The target was the tyrosine-protein phosphatase domain of Xenopus laevis dual specificity protein phosphatase 22: GMNKILTGLFLGNFKDARDVEQLHKNNITHILSIHDSARPMLEGMKYLCIPASDSPSQNLIQHFKDSIAFIHECRLKGEGCLVHCLAGVSRSVTLVVAYVMTVTDFGWEDSLSAVRGARTCANPNMGFQKQLEDFGKCEVH

The starting design was a 93-residue minibinder: MSDKDLRLRLGIFLEIMGLEVEVDEEFIEKYKEASKGEIKEGRVLVKINSDTILIYDPRKKVLYIIKGNEKKIEKVKNLEEAKKKIKEYLKKQ

In silico complex, binder last:
Amino acid sequence: GMNKILTGLFLGNFKDARDVEQLHKNNITHILSIHDSARPMLEGMKYLCIPASDSPSQNLIQHFKDSIAFIHECRLKGEGCLVHCLAGVSRSVTLVVAYVMTVTDFGWEDSLSAVRGARTCANPNMGFQKQLEDFGKCEVH
Amino acid sequence: MSDKDLRLRLGIFLEIMGLEVEVDEEFIEKYKEASKGEIKEGRVLVKINSDTILIYDPRKKVLYIIKGNEKKIEKVKNLEEAKKKIKEYLKKQ
Repeated sequence: GMNKILTGLFLGNFKDARDVEQLHKNNITHILSIHDSARPMLEGMKYLCIPASDSPSQNLIQHFKDSIAFIHECRLKGEGCLVHCLAGVSRSVTLVVAYVMTVTDFGWEDSLSAVRGARTCANPNMGFQKQLEDFGKCEVH
Repeated sequence: MSDKDLRLRLGIFLEIMGLEVEVDEEFIEKYKEASKGEIKEGRVLVKINSDTILIYDPRKKVLYIIKGNEKKIEKVKNLEEAKKKIKEYLKKQ
């Protein structure tokens, strides 16, 4: 099933994204879908869809700002946002870690540790980890 | 930053720290006073008692202990060390 990372923020896999009863139970109104065939699937949900592969060379950092805004807007409304990919291990986790880094000012390792505390399988690929590290350095200047 | 956005951000840090502290108007006011207009994202305000406030700064890697008019600074190397020290101060209640 999906895991609650923070109030109003959930991580899950593709099956979780189609589980209407779980989505309702968790007050999910926003779905951020990131995988190769990402597209809106359920009516009545607000979607952000990012076609992306789980490859170290896949550029995710270009999507961080829009993803962060999408998640934050939902949480400000007091509603729930599900961020998911196929397995809920790498691509979706990367976006949520970037969100945590932004709202807490933590480095990427501390942010990932916080996410992993709620979803133990969280494990961004090495290329995504480097992109998270680079994202954290952008505010050093 | 709006008070609503600040409440949400402070709540995030408290959730990550595993603390059950509500972010109400009194909490916000104490945070703003302790920060004196330099409110930064990611800082955690933990009210130990009516006189003692803790603020974690993850960029500077320090824990501020504010008691009355005095401010102490303790170095912390990461989030886990900060969590441990905050919990130790809470136990001294």

The site on the target combined hydrophobic side chains (Leu6, Leu76, Val103, Phe106, Ala114) with polar and charged ones (Thr7, His72, Arg75, Asp105, Asp110). The binder laid its first helix across this surface, while its Tyr56, Pro58 and Leu79 gathered around target Phe106.

A script made each variant by mutating the best design so far, the incumbent. All structures and binding outcomes here were computed, and none was measured.

## Variant 1: positions 5, 12, 16 and 87

The form with Asp5 to Lys, Ile12 to Lys, Ile16 to Ser and Lys87 to Glu was predicted to grip far less tightly than the start. No reliable pose emerged. The isoleucines had covered target Leu6, Val103 and Phe106, so polar replacements plausibly spoiled hydrophobic packing, though Asp5 had also hydrogen-bonded to target His72.

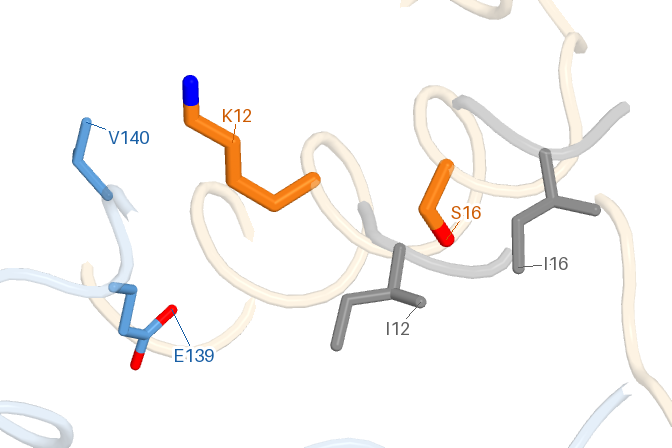
Ile12 to Lys and Ile16 to Ser, with the old binder laid onto the new pose, old side chains gray, new ones orange, and target Glu139 and Val140 blue. Dashes in these pictures mark polar contacts in a single prediction; the discussion ignores those that don't recur across predictions.

## Variant 2: along the first helix

Lys4 to Glu, Leu8 to Ala, Ile12 to Ser and Ile16 to Ser gave a binder expected to associate less readily than the incumbent. Its placement was uncertain. All four original residues had rested against the target, and shrinking three probably removed useful nonpolar surface.

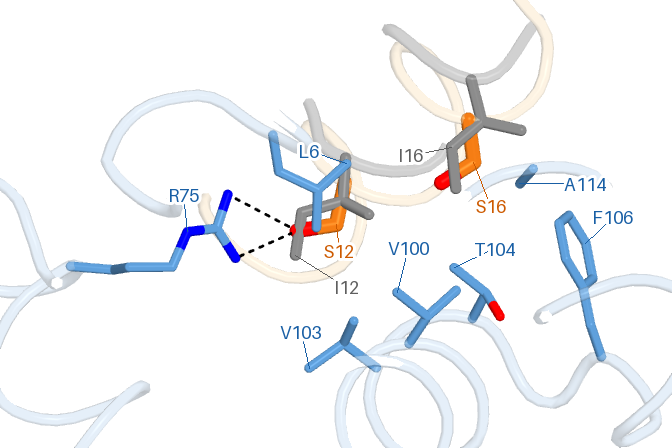
Ile12 to Ser and Ile16 to Ser, with target Leu6, Val103 and Phe106.

## Variant 3: positions 4, 8, 13 and 79

When the binder carried Lys4 to Met, Leu8 to Tyr, Phe13 to Tyr and Leu79 to Lys, predicted affinity fell sharply. No convincing complex formed. Phe13 and Leu79 had both touched target Phe106, which may prefer less polar neighbors.

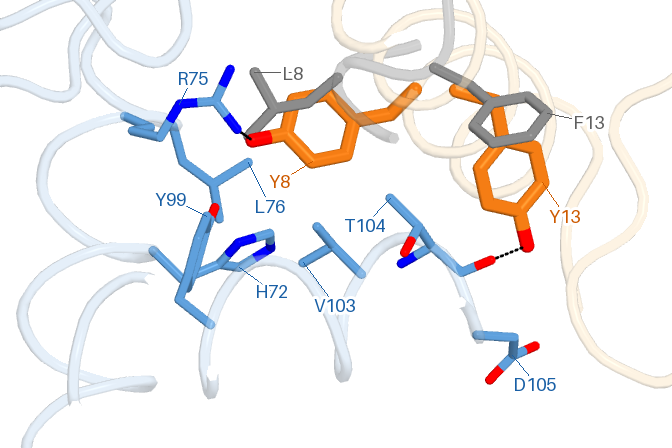
Leu8 to Tyr and Phe13 to Tyr, with target His72, Arg75 and Val103.

## Variant 4: positions 27 and 44

With Phe27 to Tyr and Val44 to Ser in place, predicted binding rose, and both were carried forward. Tyr27 made no lasting target contact, Ser44 only grazed target Phe106, and binder Glu41 now sat near the like-charged target Asp105. These contacts did not explain the gain.

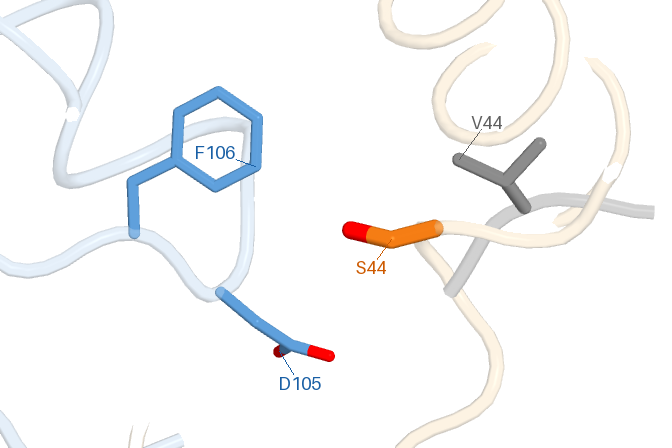
Val44 to Ser, with target Asp105 and Phe106.

## Variant 5: positions 16 and 43

The Ile16 to Met, Arg43 to Asn form was modelled as gripping about as tightly as the incumbent, which stayed. Methionine kept target Leu6 and Ala114 and traded Phe106 for Val100, suggesting room for another hydrophobic shape. Asn43 gave up only glancing contacts.

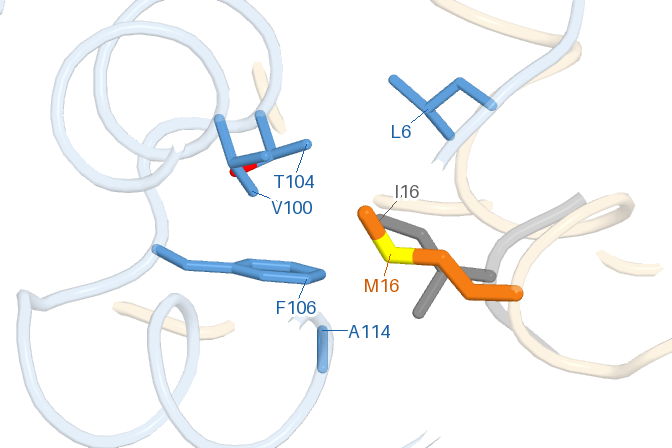
Ile16 to Met, with target Leu6, Val100, Phe106 and Ala114.

## Variant 6: two aromatic rings

Ile12 to Phe and Arg43 to Tyr made predicted association much less favorable. No dependable pose remained. Ile12 had fitted against target Leu6 and Val103, where a ring may have been the wrong shape, although Tyr43 could also have contributed.

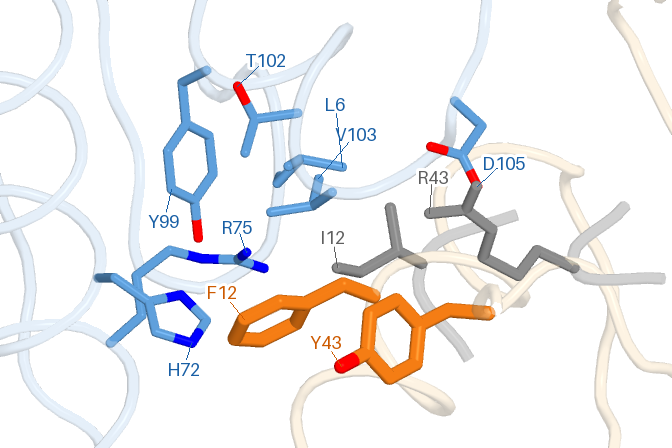
Ile12 to Phe and Arg43 to Tyr, with target Leu6, Val103 and Asp105.

## Variant 7: two arginines

Once the binder carried Arg9 to Gln and Arg43 to His, computed affinity dropped steeply. The binder could not be placed confidently. Arg9 had lain against target Val103 and hydrogen-bonded to the backbone of target Thr102, a reach that glutamine may have lacked.

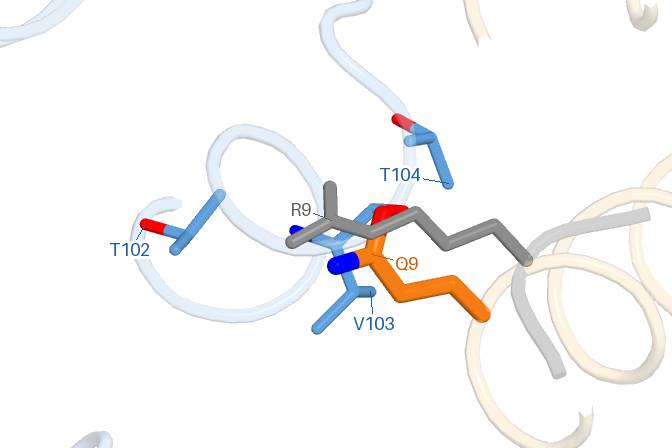
Arg9 to Gln, with target Thr102, Val103 and Thr104.

## Variant 8: positions 43 and 79

With Arg43 to Thr and Leu79 to Ile, predicted binding fell. Ile79 preserved the contacts with target Phe106 and Asp110. The cost may have arisen elsewhere, as hydrogen bonds vanished between binder Arg9 and target Thr102, and between binder Tyr56 and target Asp110.

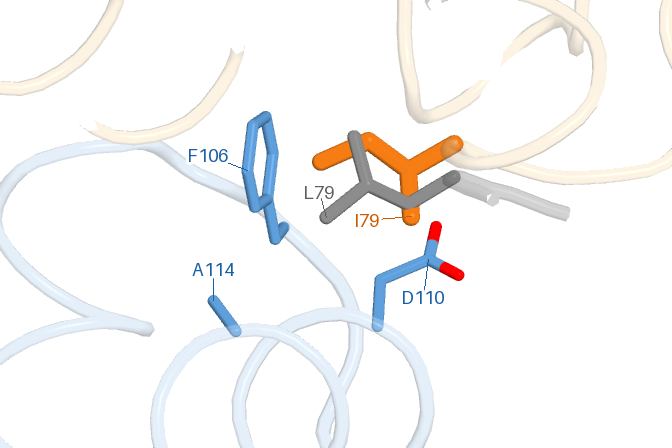
Leu79 to Ile, with target Phe106, Asp110 and Ala114.

## Variant 9: positions 9 and 78

The Arg9 to Ile, Asn78 to Ser form probably gripped less tightly in the prediction. Ile9 still touched target Val103, but its hydrocarbon side chain could not hydrogen-bond to target Thr102. Next to Ser78, binder Leu79 lost its hold on target Asp110.

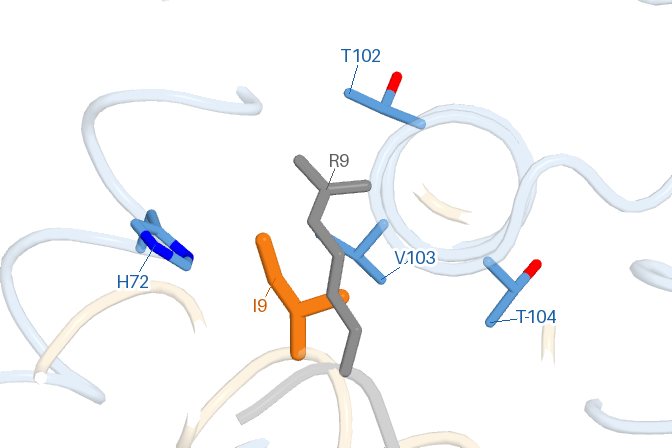
Arg9 to Ile, with target Thr102 and Val103.

## Variant 10: positions 56 and 79

Tyr56 to Lys and Leu79 to Tyr yielded a binder expected to associate far less readily. Lys56 lost the hydrogen bond to target Asp110. Tyr79 reached target Ala114, while binder Ile16 lost both that residue and target Phe106, as though the larger ring had crowded it out.

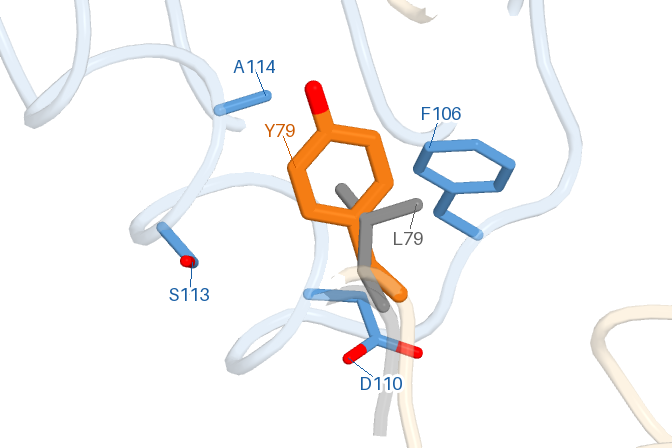
Leu79 to Tyr, with target Phe106, Asp110 and Ala114.

## Variant 11: the loop after the first helix

When the binder carried Leu19 to Ile and Val21 to Glu, predicted affinity rose, making this the incumbent. Neither position touched the target consistently before or after, so any effect was presumably indirect, perhaps through the loop's shape.

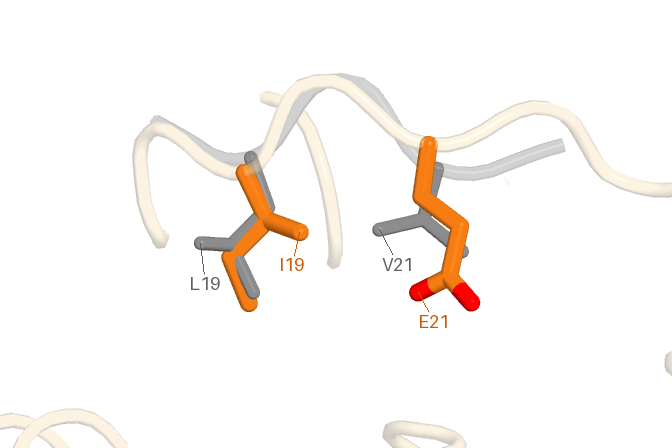
Leu19 to Ile and Val21 to Glu, with no target residue close enough to draw.

## Variant 12: positions 46, 51, 74 and 90

With Val46 to Leu, Asp51 to Asn, Glu74 to Ile and Leu90 to Ile, modelled binding rose, and all four were kept. None contacted the target steadily. Binder Ile12 exchanged target Arg75 for Thr104, and binder Pro58 gained target Asp105, hinting at a subtle change in seating.

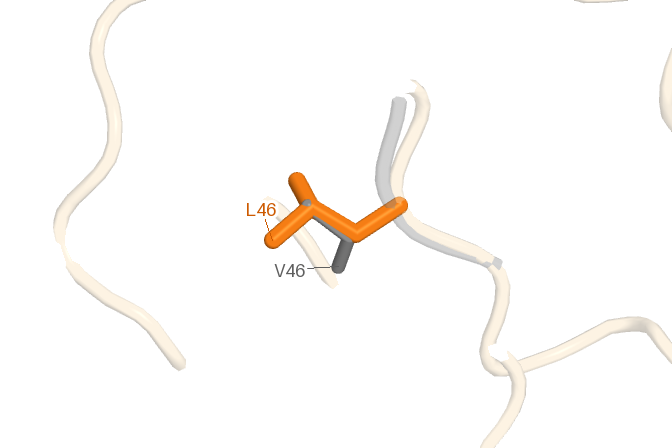
Val46 to Leu, with no target residue close enough to draw.

## Variant 13: positions 11, 44, 46 and 51

The form combining Gly11 to Glu and Ser44 to Leu with the reversions Leu46 to Val and Asn51 to Asp was predicted to grip far less tightly. In the incumbent, Ser44 hydrogen-bonded to target Asp105, whereas leucine leaned on target Phe106. Binder Asp5 also lost its bond to target His72. Either loss, or the reversions, could have mattered.

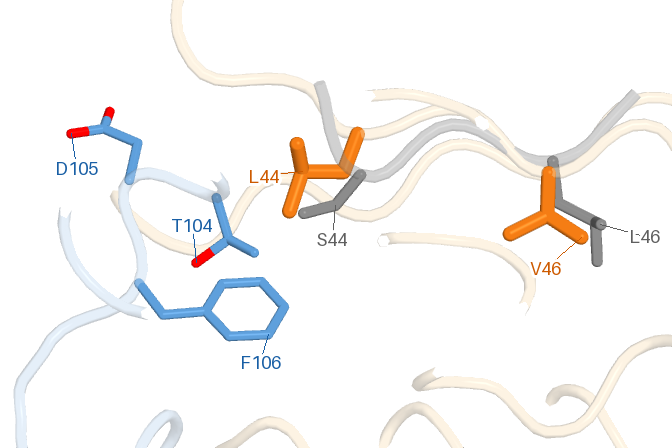
Ser44 to Leu and Leu46 to Val, with target Thr104, Asp105 and Phe106.

## Variant 14: positions 5, 12, 16 and 44

Asp5 to Glu, Ile12 to Leu, Ile16 to Thr and Ser44 to Phe made computed association much less favorable. With no trustworthy pose, the cause was unclear. Phenylalanine could not replace serine's bond to target Asp105, and threonine offered less hydrophobic surface for target Phe106 and Ala114.

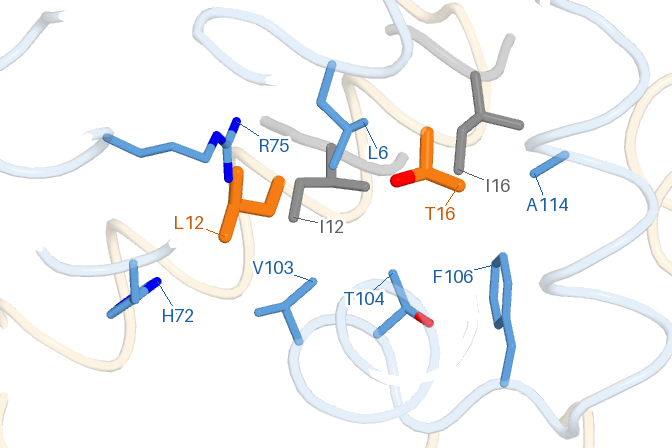
Ile12 to Leu and Ile16 to Thr, with target Leu6, Val103, Phe106 and Ala114.

## Variant 15: positions 5, 8, 58 and 78

When the binder carried Asp5 to Leu, Leu8 to Tyr, Pro58 to Tyr and Asn78 to Arg, predicted affinity plunged. Both tyrosines made new hydrogen bonds, and Arg78 formed a salt bridge with target Glu109. These apparently could not offset the links lost from binder positions 4, 5 and 15 to target Leu76, His72 and Arg75, respectively.

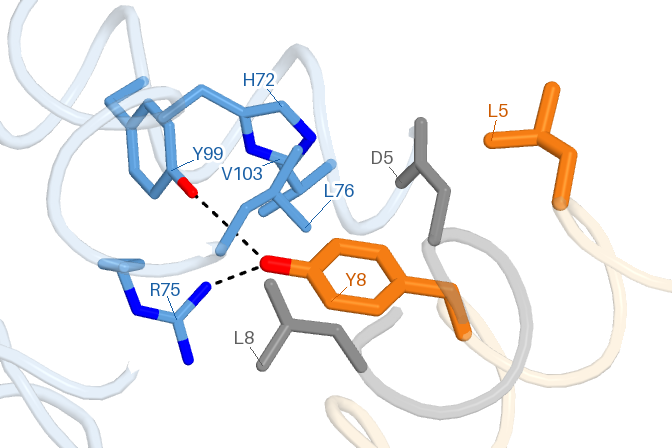
Leu8 to Tyr and Asp5 to Leu, with target His72, Arg75, Leu76 and Tyr99.

## Variant 16: positions 8 and 41

With Leu8 to Glu and Glu41 to Tyr, modelled binding fell sharply. Glu8 paired with target Arg75, and Tyr41 removed a like charge beside target Asp105. However, binder Lys4 and Asp5 lost their bonds to target Leu76 and His72, suggesting that leucine had helped seat the helix.

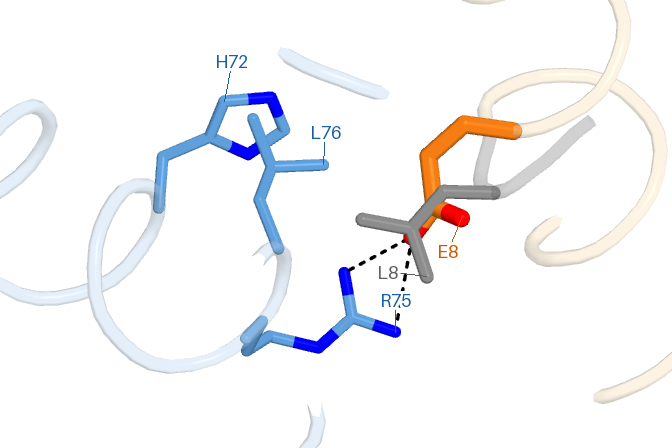
Leu8 to Glu, with target His72, Arg75 and Leu76.

## Variant 17: positions 4, 43, 44 and 58

The form with Lys4 to Met, Arg43 to Asn, Ser44 to Lys and Pro58 to Tyr had a far weaker predicted grip. Asn43 gained bonds to the target backbone and Tyr58 reached target Gly107. Yet Met4 let go of target Leu76 and Lys44 of target Asp105, losses that may have outweighed those gains.

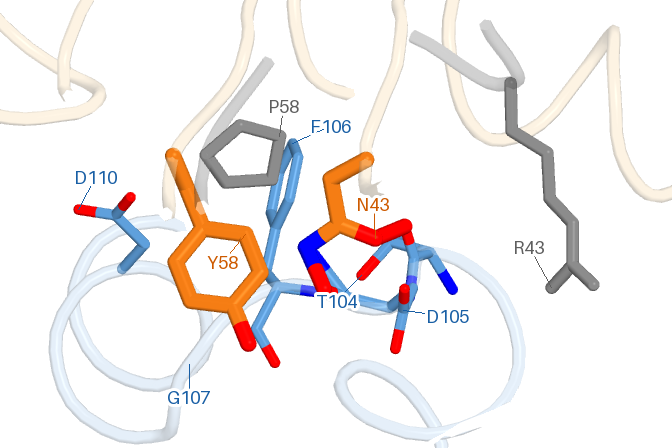
Arg43 to Asn and Pro58 to Tyr, with target Asp105, Phe106 and Gly107 and the old binder laid onto the new pose.

## Variant 18: positions 71 and 78

Lys71 to Leu and Asn78 to Ser gave a binder expected to associate less readily. Position 71 had no stable target contact, and position 78 only brushed target Asp110 either way, so the contacts offered no clear explanation.

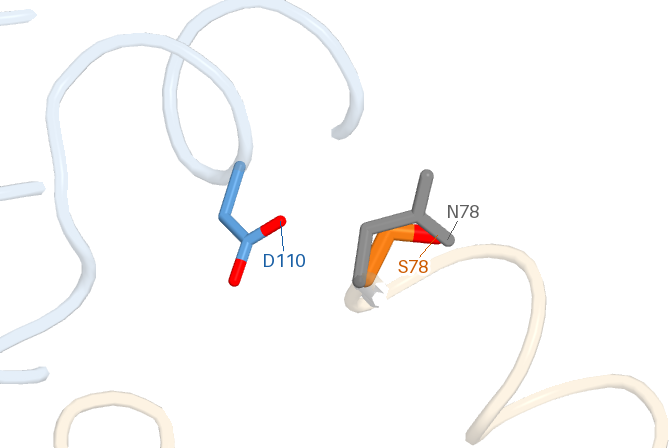
Asn78 to Ser, with target Asp110.

## Variant 19: positions 12 and 58

Once the binder carried Ile12 to Gln and Pro58 to His, predicted affinity fell steeply. Gln12 hydrogen-bonded to target Arg75 and Val103, and His58 to the target backbone. Meanwhile binder Glu15 lost its salt bridge to target Arg75, and binder Leu8 and Ile16 lost target Leu76 and Ala114. The new bonds may have come at the expense of the wider fit.

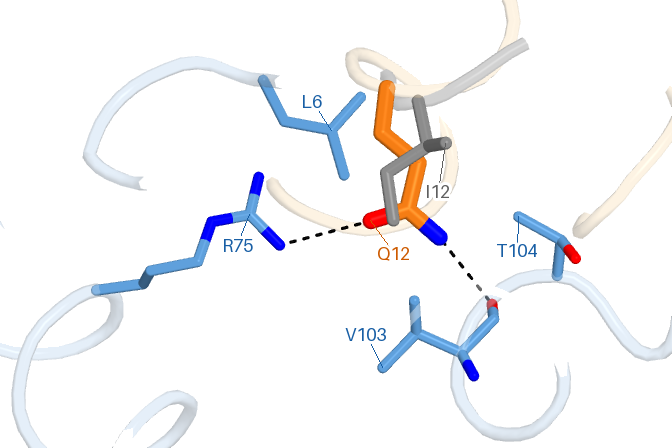
Ile12 to Gln, with target Leu6, Arg75 and Val103.

## The final design and the target's preferences

The best design overall was variant 12: MSDKDLRLRLGIFLEIMGIEEEVDEEYIEKYKEASKGEIKEGRSLLKINSNTILIYDPRKKVLYIIKGNEKKIIKVKNLEEAKKKIKEYIKKQ

It carried Leu19 to Ile, Val21 to Glu, Phe27 to Tyr, Val44 to Ser, Val46 to Leu, Asp51 to Asn, Glu74 to Ile and Leu90 to Ile. It was predicted to bind far better than the start, with a confidently modelled interface. Of these residues, only Ser44 contacted the target steadily.

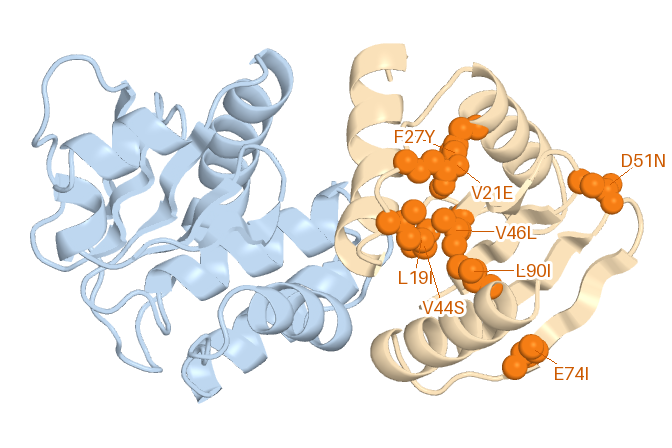
The final complex, with the target pale blue, the binder pale orange and side chains that differ from the start as orange spheres.

The predictions favored a hydrophobic center on the binder: Leu8 against target Arg75 and Leu76, Ile12 against target Leu6 and Val103, and Phe13, Ile16, Tyr56, Pro58 and Leu79 around target Phe106. Methionine also appeared tolerable at position 16.

Around that center, they favored polar anchors: binder Lys4 and Arg9 reaching the target backbone, Asp5 at target His72, Glu15 at target Thr7 and Arg75, a small Ser44 at target Asp105, and Tyr56 and the Leu79 backbone at target Asp110.

Because mutations came in groups, these preferences remained inferences. Still, the predictions disfavored designs with polar or aromatic replacements at binder positions 8 and 12, small polar residues at 16, or large side chains at 44, and they did not reward new hydrogen bonds or salt bridges that came at the cost of established anchors.